# Substitutions in a minibinder against endoribonuclease YbeY

The target is endoribonuclease YbeY from the Patescibacteria group.

Target sequence: MMIEINNRTYHKINLNLVKRLVNKFARAYKVEQKEISIAFIGDAEIKKLNRAYRQKDEPTDILSFAPLNNAESDVTGQAGEDNFLGELVIDYSQIKRQAGQFDHSARQEMIFILVHGLLHLVGYDDKTERGRKQMIKLGEKFIKKLKI

Starting minibinder: SLIEKQTDAVAQVAEESAKEAAKEMLSIIKEIKDPKKKEEAKKLYNEFAEIFHELRKEMIAAVNNLDKLKELLKETLEAIKIHIALIENVLNQ

All structures and effects on binding described here are computed, not measured.

## Helix 1 and the middle of helix 2

A11I+A18Y is far inferior to the starting design, the initial reference, by the score. In binder helix 1, Ile11 reaches target Ala52 as well as Tyr53, and Tyr18 rests on target Leu68, which alanine only grazed. However, binder Glu4 loses its salt bridge to target Arg51, and binder Arg56 its hydrogen bond to the Phe65 backbone. The added bulk may displace the binder.

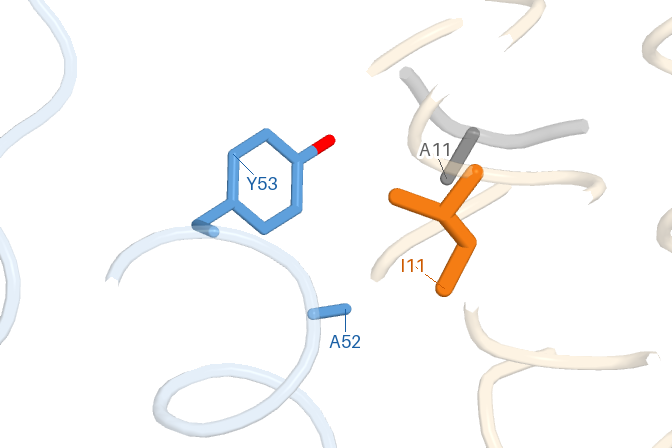
A11I beside target Ala52 and Tyr53, with the old side chain gray, the new one orange and target residues blue. Only one of the repeated predictions is pictured each time, with dashes for its possible hydrogen bonds; some don't hold up in repeat predictions, and the text doesn't count them.

A18I+K19V is expected to hurt greatly. Ile18 meets target Leu68, while Val19 gives up lysine's faint contact with it. The binder gains contacts at target Ala71 and Glu72, but its Glu4 and Ala11 leave Arg51 and Tyr53. Both mutants so far enlarge Ala18, hinting at limited room there, though neither isolates that substitution.

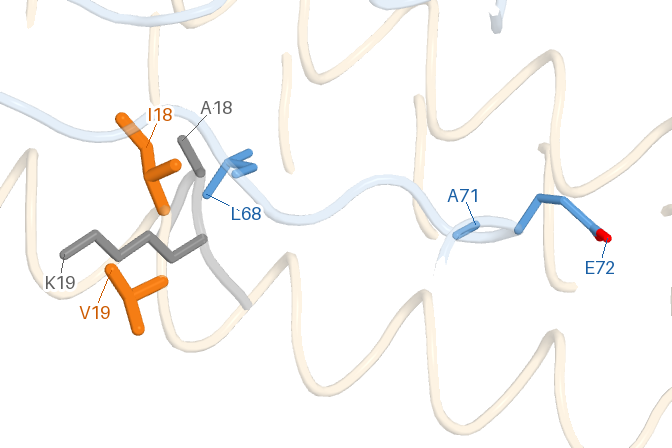
A18I+K19V with target Leu68, Ala71 and Glu72.

K19E+H53Y also falls far below the reference by the score. Binder His53, in helix 2, originally lies against target Phe84 and hydrogen-bonds to Glu87, while Lys19 skims Leu68. The mutant cannot be placed reliably on the target, so contacts do not reveal which substitution is responsible.

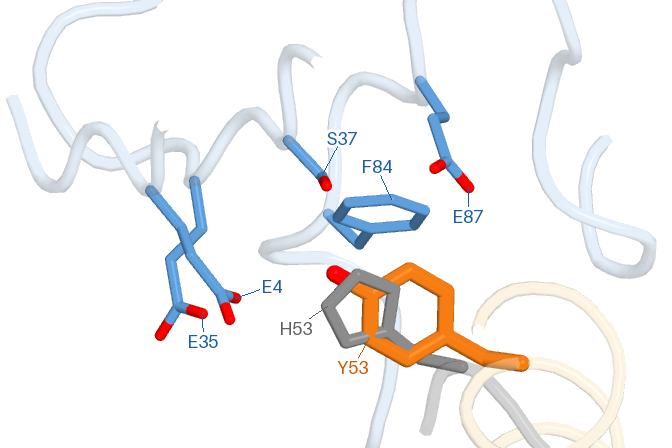
H53Y with target Glu4, Glu35, Ser37, Phe84 and Glu87.

E4N is expected to make little difference. Binder Asn4 still touches target Arg51 but, being neutral, forms no salt bridge. Elsewhere, binder Tyr45 reaches Asn69, and binder Glu54 no longer sits near the like charge of the target's own Glu4. The lost salt bridge appears dispensable or compensated.

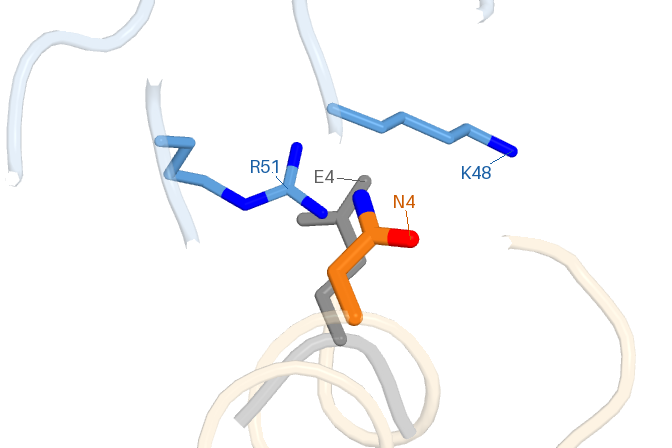
E4N near target Lys48 and Arg51.

R56W is expected to hurt severely. Arg56, in binder helix 2, hydrogen-bonds to the backbone of target Phe65 and Ala66 and lies against Phe65 and Glu87. With tryptophan, no dependable binding mode emerges. A rigid, bulky indole probably cannot replace arginine's long reach and multiple hydrogen-bond donors.

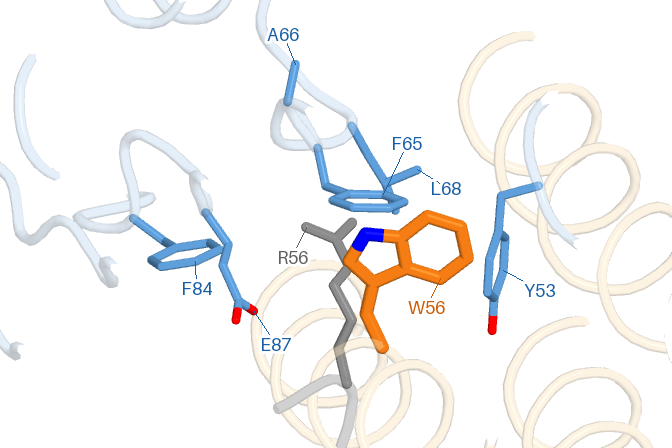
R56W among target Tyr53, Phe65, Ala66, Leu68, Phe84 and Glu87.

E4D+E15Q is superior by the score and becomes the reference. The shorter Asp4 retains the salt bridge to target Arg51, while Gln15 sits more loosely on Tyr53 than glutamate did. Binder His53 shifts from target Glu87 toward Pro67, and Arg56 also leaves Glu87. Removing a negative charge may suit this acid-rich target, but the contacts do not clearly explain the gain.

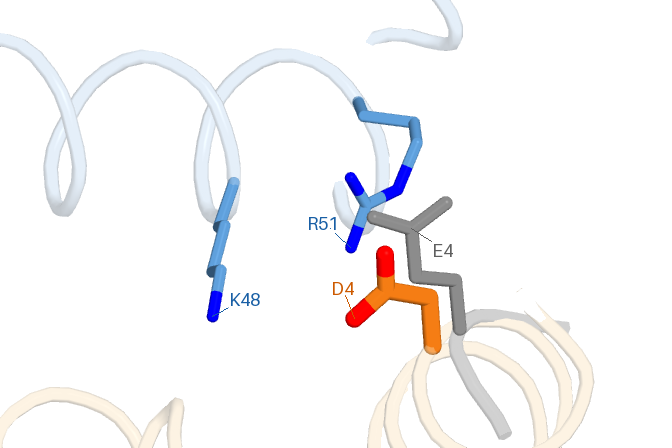
E4D near target Lys48 and Arg51.

## The long target loop and neighboring strands

K30I+N46Q is on a par with the reference by the score. In binder helix 1, Ile30 reaches target Thr76, where lysine had no lasting contact. In helix 2, Asn46 brushed target Glu81 and Asp82, and Gln46 brushes only Glu81. Neither substitution is kept.

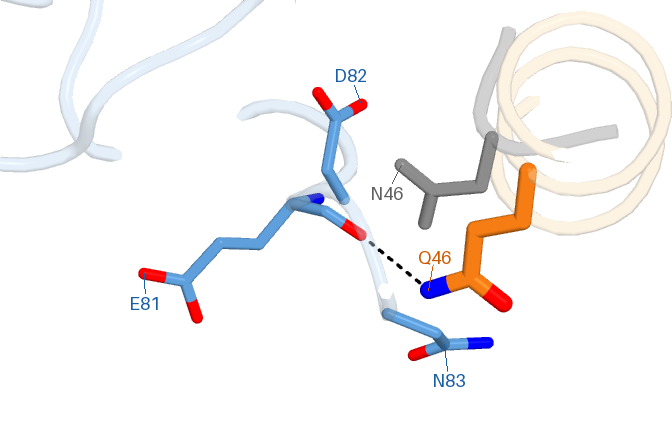
N46Q with target Glu81, Asp82 and Asn83.

H53Q+K57E is expected to hurt badly. In the reference, binder His53 contacts target Pro67 and Phe84 and hydrogen-bonds to the Leu68 backbone, while Lys57 pairs with target Glu4 and touches Glu87. The mutant's placement is too uncertain to assign contacts. Repulsion between Glu57 and those two glutamates is a plausible cause, as is loss of the histidine ring.

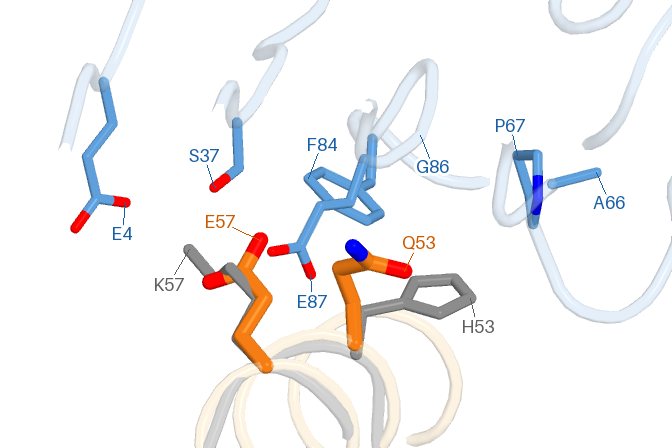
H53Q+K57E, overlaid on the earlier design's pose, with target Glu4, Pro67, Phe84 and Glu87.

With K30V, the score is essentially unchanged. Binder Val30 touches target Thr76, as isoleucine did, and Leu26 reaches Asn69. A hydrophobic contact on this part of the loop seems to add little.

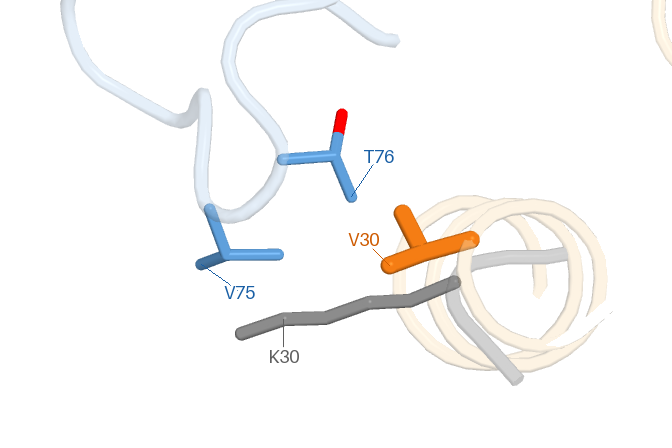
K30V near target Val75 and Thr76.

A49K is expected to help and is carried forward in a new reference. Ala49, in binder helix 2, scarcely reached target Leu68 and Asp82. Lysine lies against both, forms a salt bridge with Asp82, and hydrogen-bonds to Asn70 and the backbone of Leu68 and Asn69. Binder Leu26 and Lys42 also gain contact with Ala71. The long side chain and its positive tip probably tie two stretches of the loop to the binder.

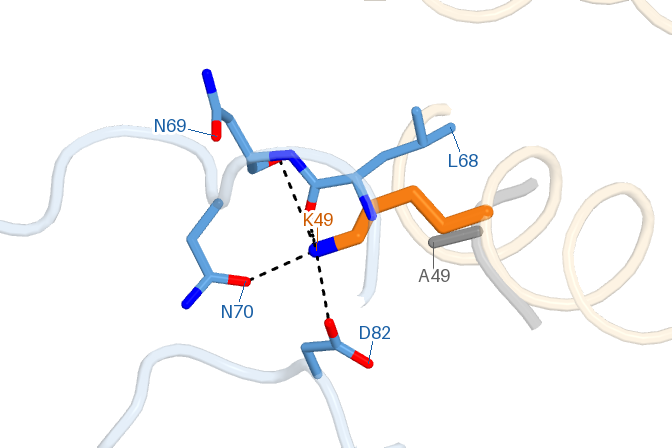
A49K with target Leu68, Asn69, Asn70 and Asp82.

By the score, H53L+K57M is markedly inferior. Binder Leu53 keeps target Phe84 but loses Pro67 and the hydrogen bond to Leu68. Met57 still touches Glu87 but cannot form a salt bridge with target Glu4. Other binder contacts with Leu68 and Ala71 also disappear. Hydrophobic packing alone seems a poor replacement for this polar pair.

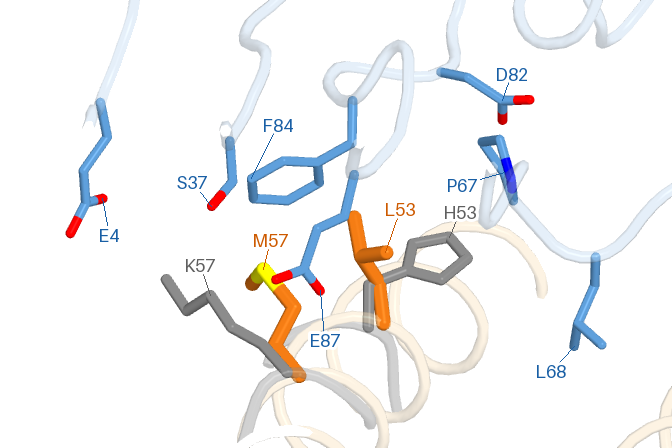
H53L+K57M with target Glu4, Pro67, Leu68, Phe84 and Glu87.

## The target helix and loop contacts

A11L+E50Q proves superior by the score, and both substitutions enter the reference. Binder Leu11 covers target Ala52 and Tyr53, where alanine met only Tyr53. Gln50 grazes Asp82 instead of Asn83 and removes a negative charge near that acidic loop. Binder Asn64 gains a hydrogen bond to Glu45, while Lys49 loses the one to Asn69. Either substitution could be responsible. Ile11 reached the same residues in a much poorer mutant, so that contact alone does not ensure a gain.

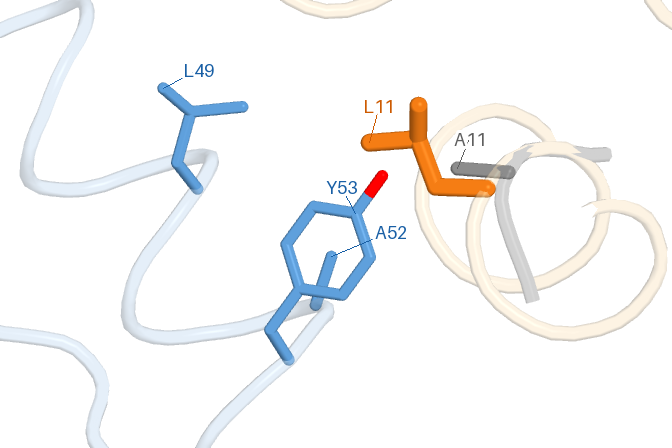
A11L beside target Leu49, Ala52 and Tyr53.

H53Y+N89D is expected neither to help nor to hurt. Binder Tyr53 preserves histidine's contacts and adds a hydrogen bond to target Asp82, although binder contacts with Ala71 and Glu72 lapse. Position 89, in binder helix 3, stays off the interface. Tyrosine is tolerated here, so the result of K19E+H53Y may reflect Glu19 or the earlier background.

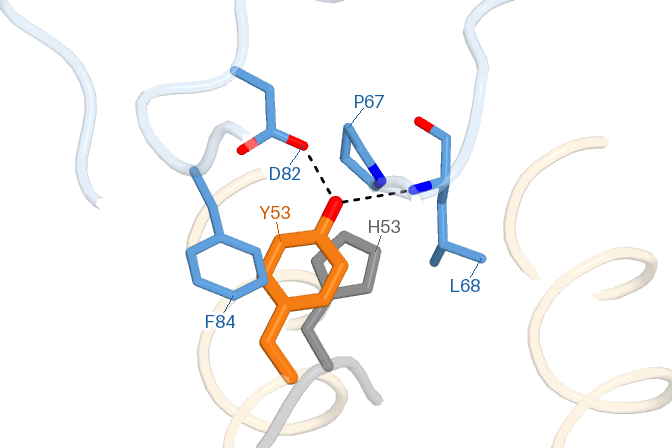
H53Y with target Pro67, Leu68, Asp82 and Phe84.

The reversion D4E leaves the score about level. Binder Glu4 touches target Arg51 but lacks the salt bridge made by aspartate. As with E4N, that bridge seems to matter little, which tentatively points to E15Q as the source of the earlier gain.

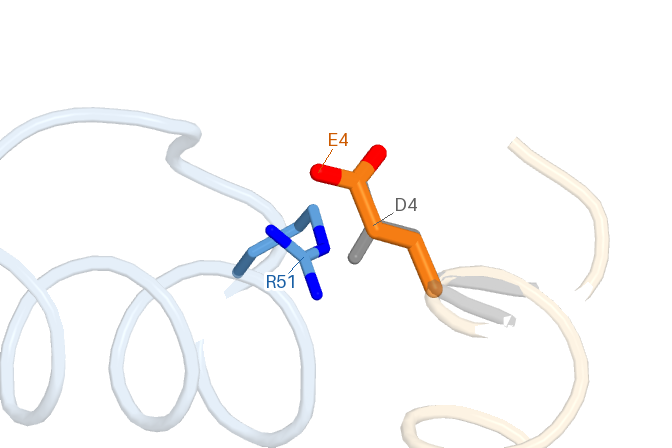
D4E beside target Arg51.

K42G+H53W is comparable to the reference by the score. Gly42, in binder helix 2, gives up lysine's contact with target Ala71 and hydrogen bond to the Glu72 backbone. Trp53 keeps Phe84 but trades Pro67 and Leu68 for Ser37, Gly86 and Glu87. Binder Ile29 reaches Val75 and Thr76 as Tyr45 leaves Asn69 and Asn70, suggesting that the loop accepts several arrangements.

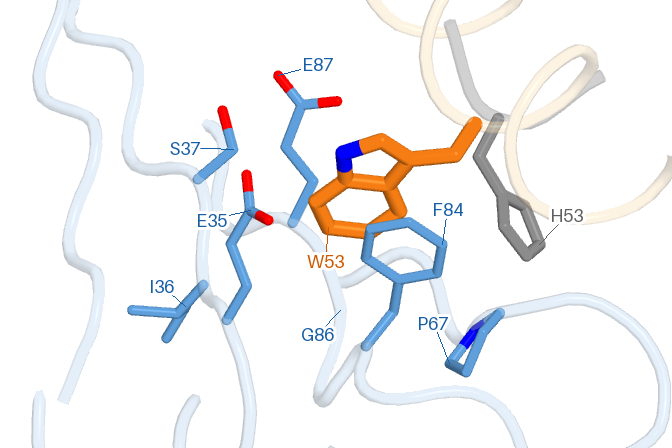
H53W with target Ser37, Pro67, Phe84, Gly86 and Glu87.

## Aromatic and aliphatic side chains along the interface

Y45F+F52L is expected to hurt. Binder Tyr45 lies against target Asn69 and Asn70 and hydrogen-bonds to the Asn69 backbone; phenylalanine, lacking the hydroxyl, only brushes Asn69. Binder Leu52 largely loses the contact that Phe52 made with target Leu68, and contacts with Ala71 and Glu72 also vanish. Either substitution could loosen the loop.

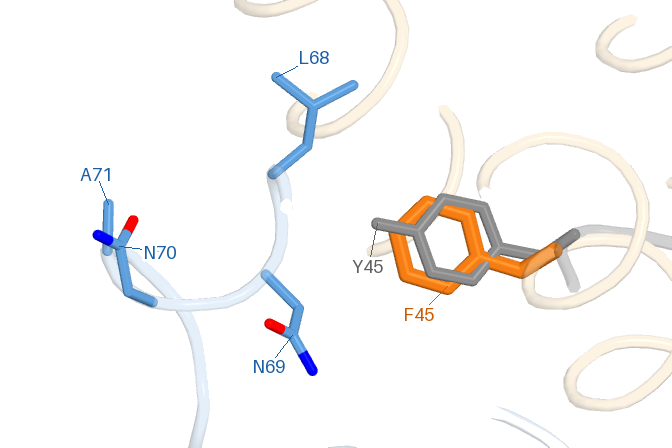
Y45F with target Leu68, Asn69, Asn70 and Ala71.

Q15L has no clear effect on the score. Binder Leu15 rests on target Tyr53, as glutamine does in the current reference, while Lys42 loses its hydrogen bond to Glu72. Polar and hydrophobic uncharged side chains seem equally acceptable here.

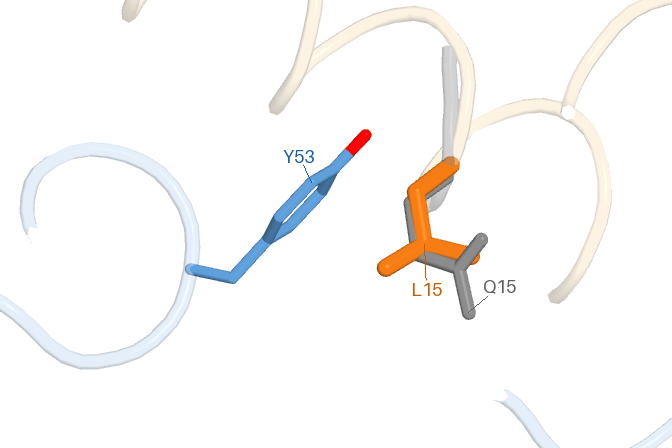
Q15L beside target Tyr53.

Y45F+I60T roughly matches the reference by the score. Binder Phe45 again loses the hydrogen bond to target Asn69. Thr60, in binder helix 2, keeps target Val89 but exchanges isoleucine's contacts with Leu49 and Phe65 for a hydrogen bond to Glu87. Binder Gln50 gains another to Glu35. Tolerance of Phe45 here suggests that F52L drove the earlier decline, although these new bonds could mask a cost.

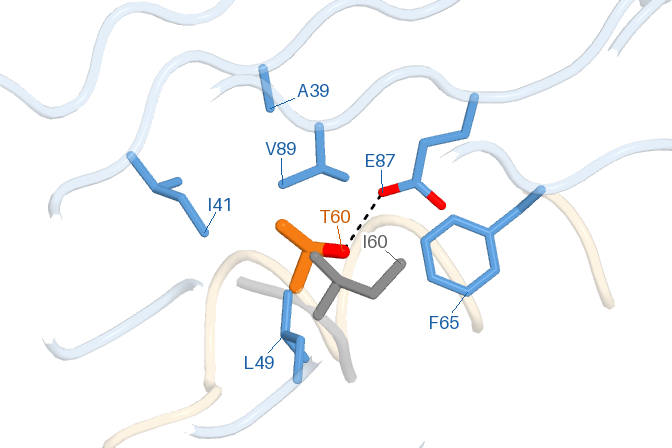
I60T with target Leu49, Phe65, Glu87 and Val89.

## What the predictions favor at this interface

The best design carries E4D+A11L+E15Q+A49K+E50Q. It is far superior to the starting design by the score, and its interface is predicted with confidence.

Best design: SLIDKQTDAVLQVAQESAKEAAKEMLSIIKEIKDPKKKEEAKKLYNEFKQIFHELRKEMIAAVNNLDKLKELLKETLEAIKIHIALIENVLNQ

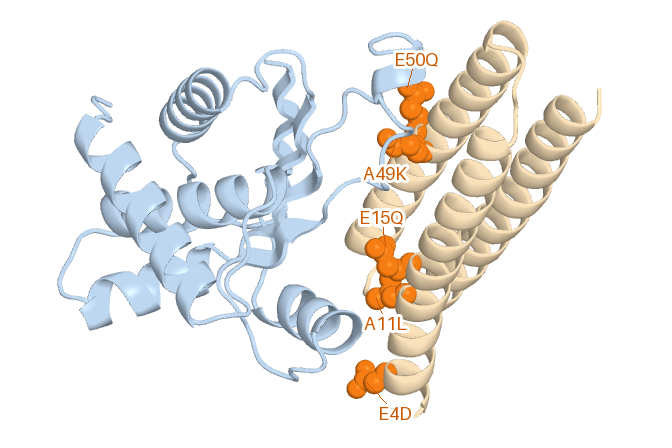
The complete complex, with the target pale blue, the binder pale orange and side chains that differ from the start as orange spheres.

The predictions favor long, positively charged side chains on binder helix 2, facing the target's acidic groups and exposed backbone. Lys49 engages Asp82 and the Leu68–Asn70 stretch, and Arg56 binds the backbone of Phe65 and Ala66; single substitutions support both. Lys57 pairs with target Glu4, though it is only tested together with position 53.

Around these, the models favor Phe52 against target Leu68 and an aromatic ring at binder position 53 against Phe84, whether histidine or, in the improved background, tyrosine or tryptophan. On helix 1, they favor Leu11 over target Ala52 and Tyr53. Uncharged residues at binder positions 15 and 50 accompany gains, but like Leu11 they arrive in pairs. Binder positions 4 and 30 appear permissive, and changes at 42, 45 and 60 are tolerated in some combinations.

The predictions argue against tryptophan at binder position 56. With less certainty about the individual causes, they also disfavor enlarging Ala18, placing an acid at 19, shrinking Phe52, and replacing His53 and Lys57 together with side chains that offer neither a ring nor a positive charge.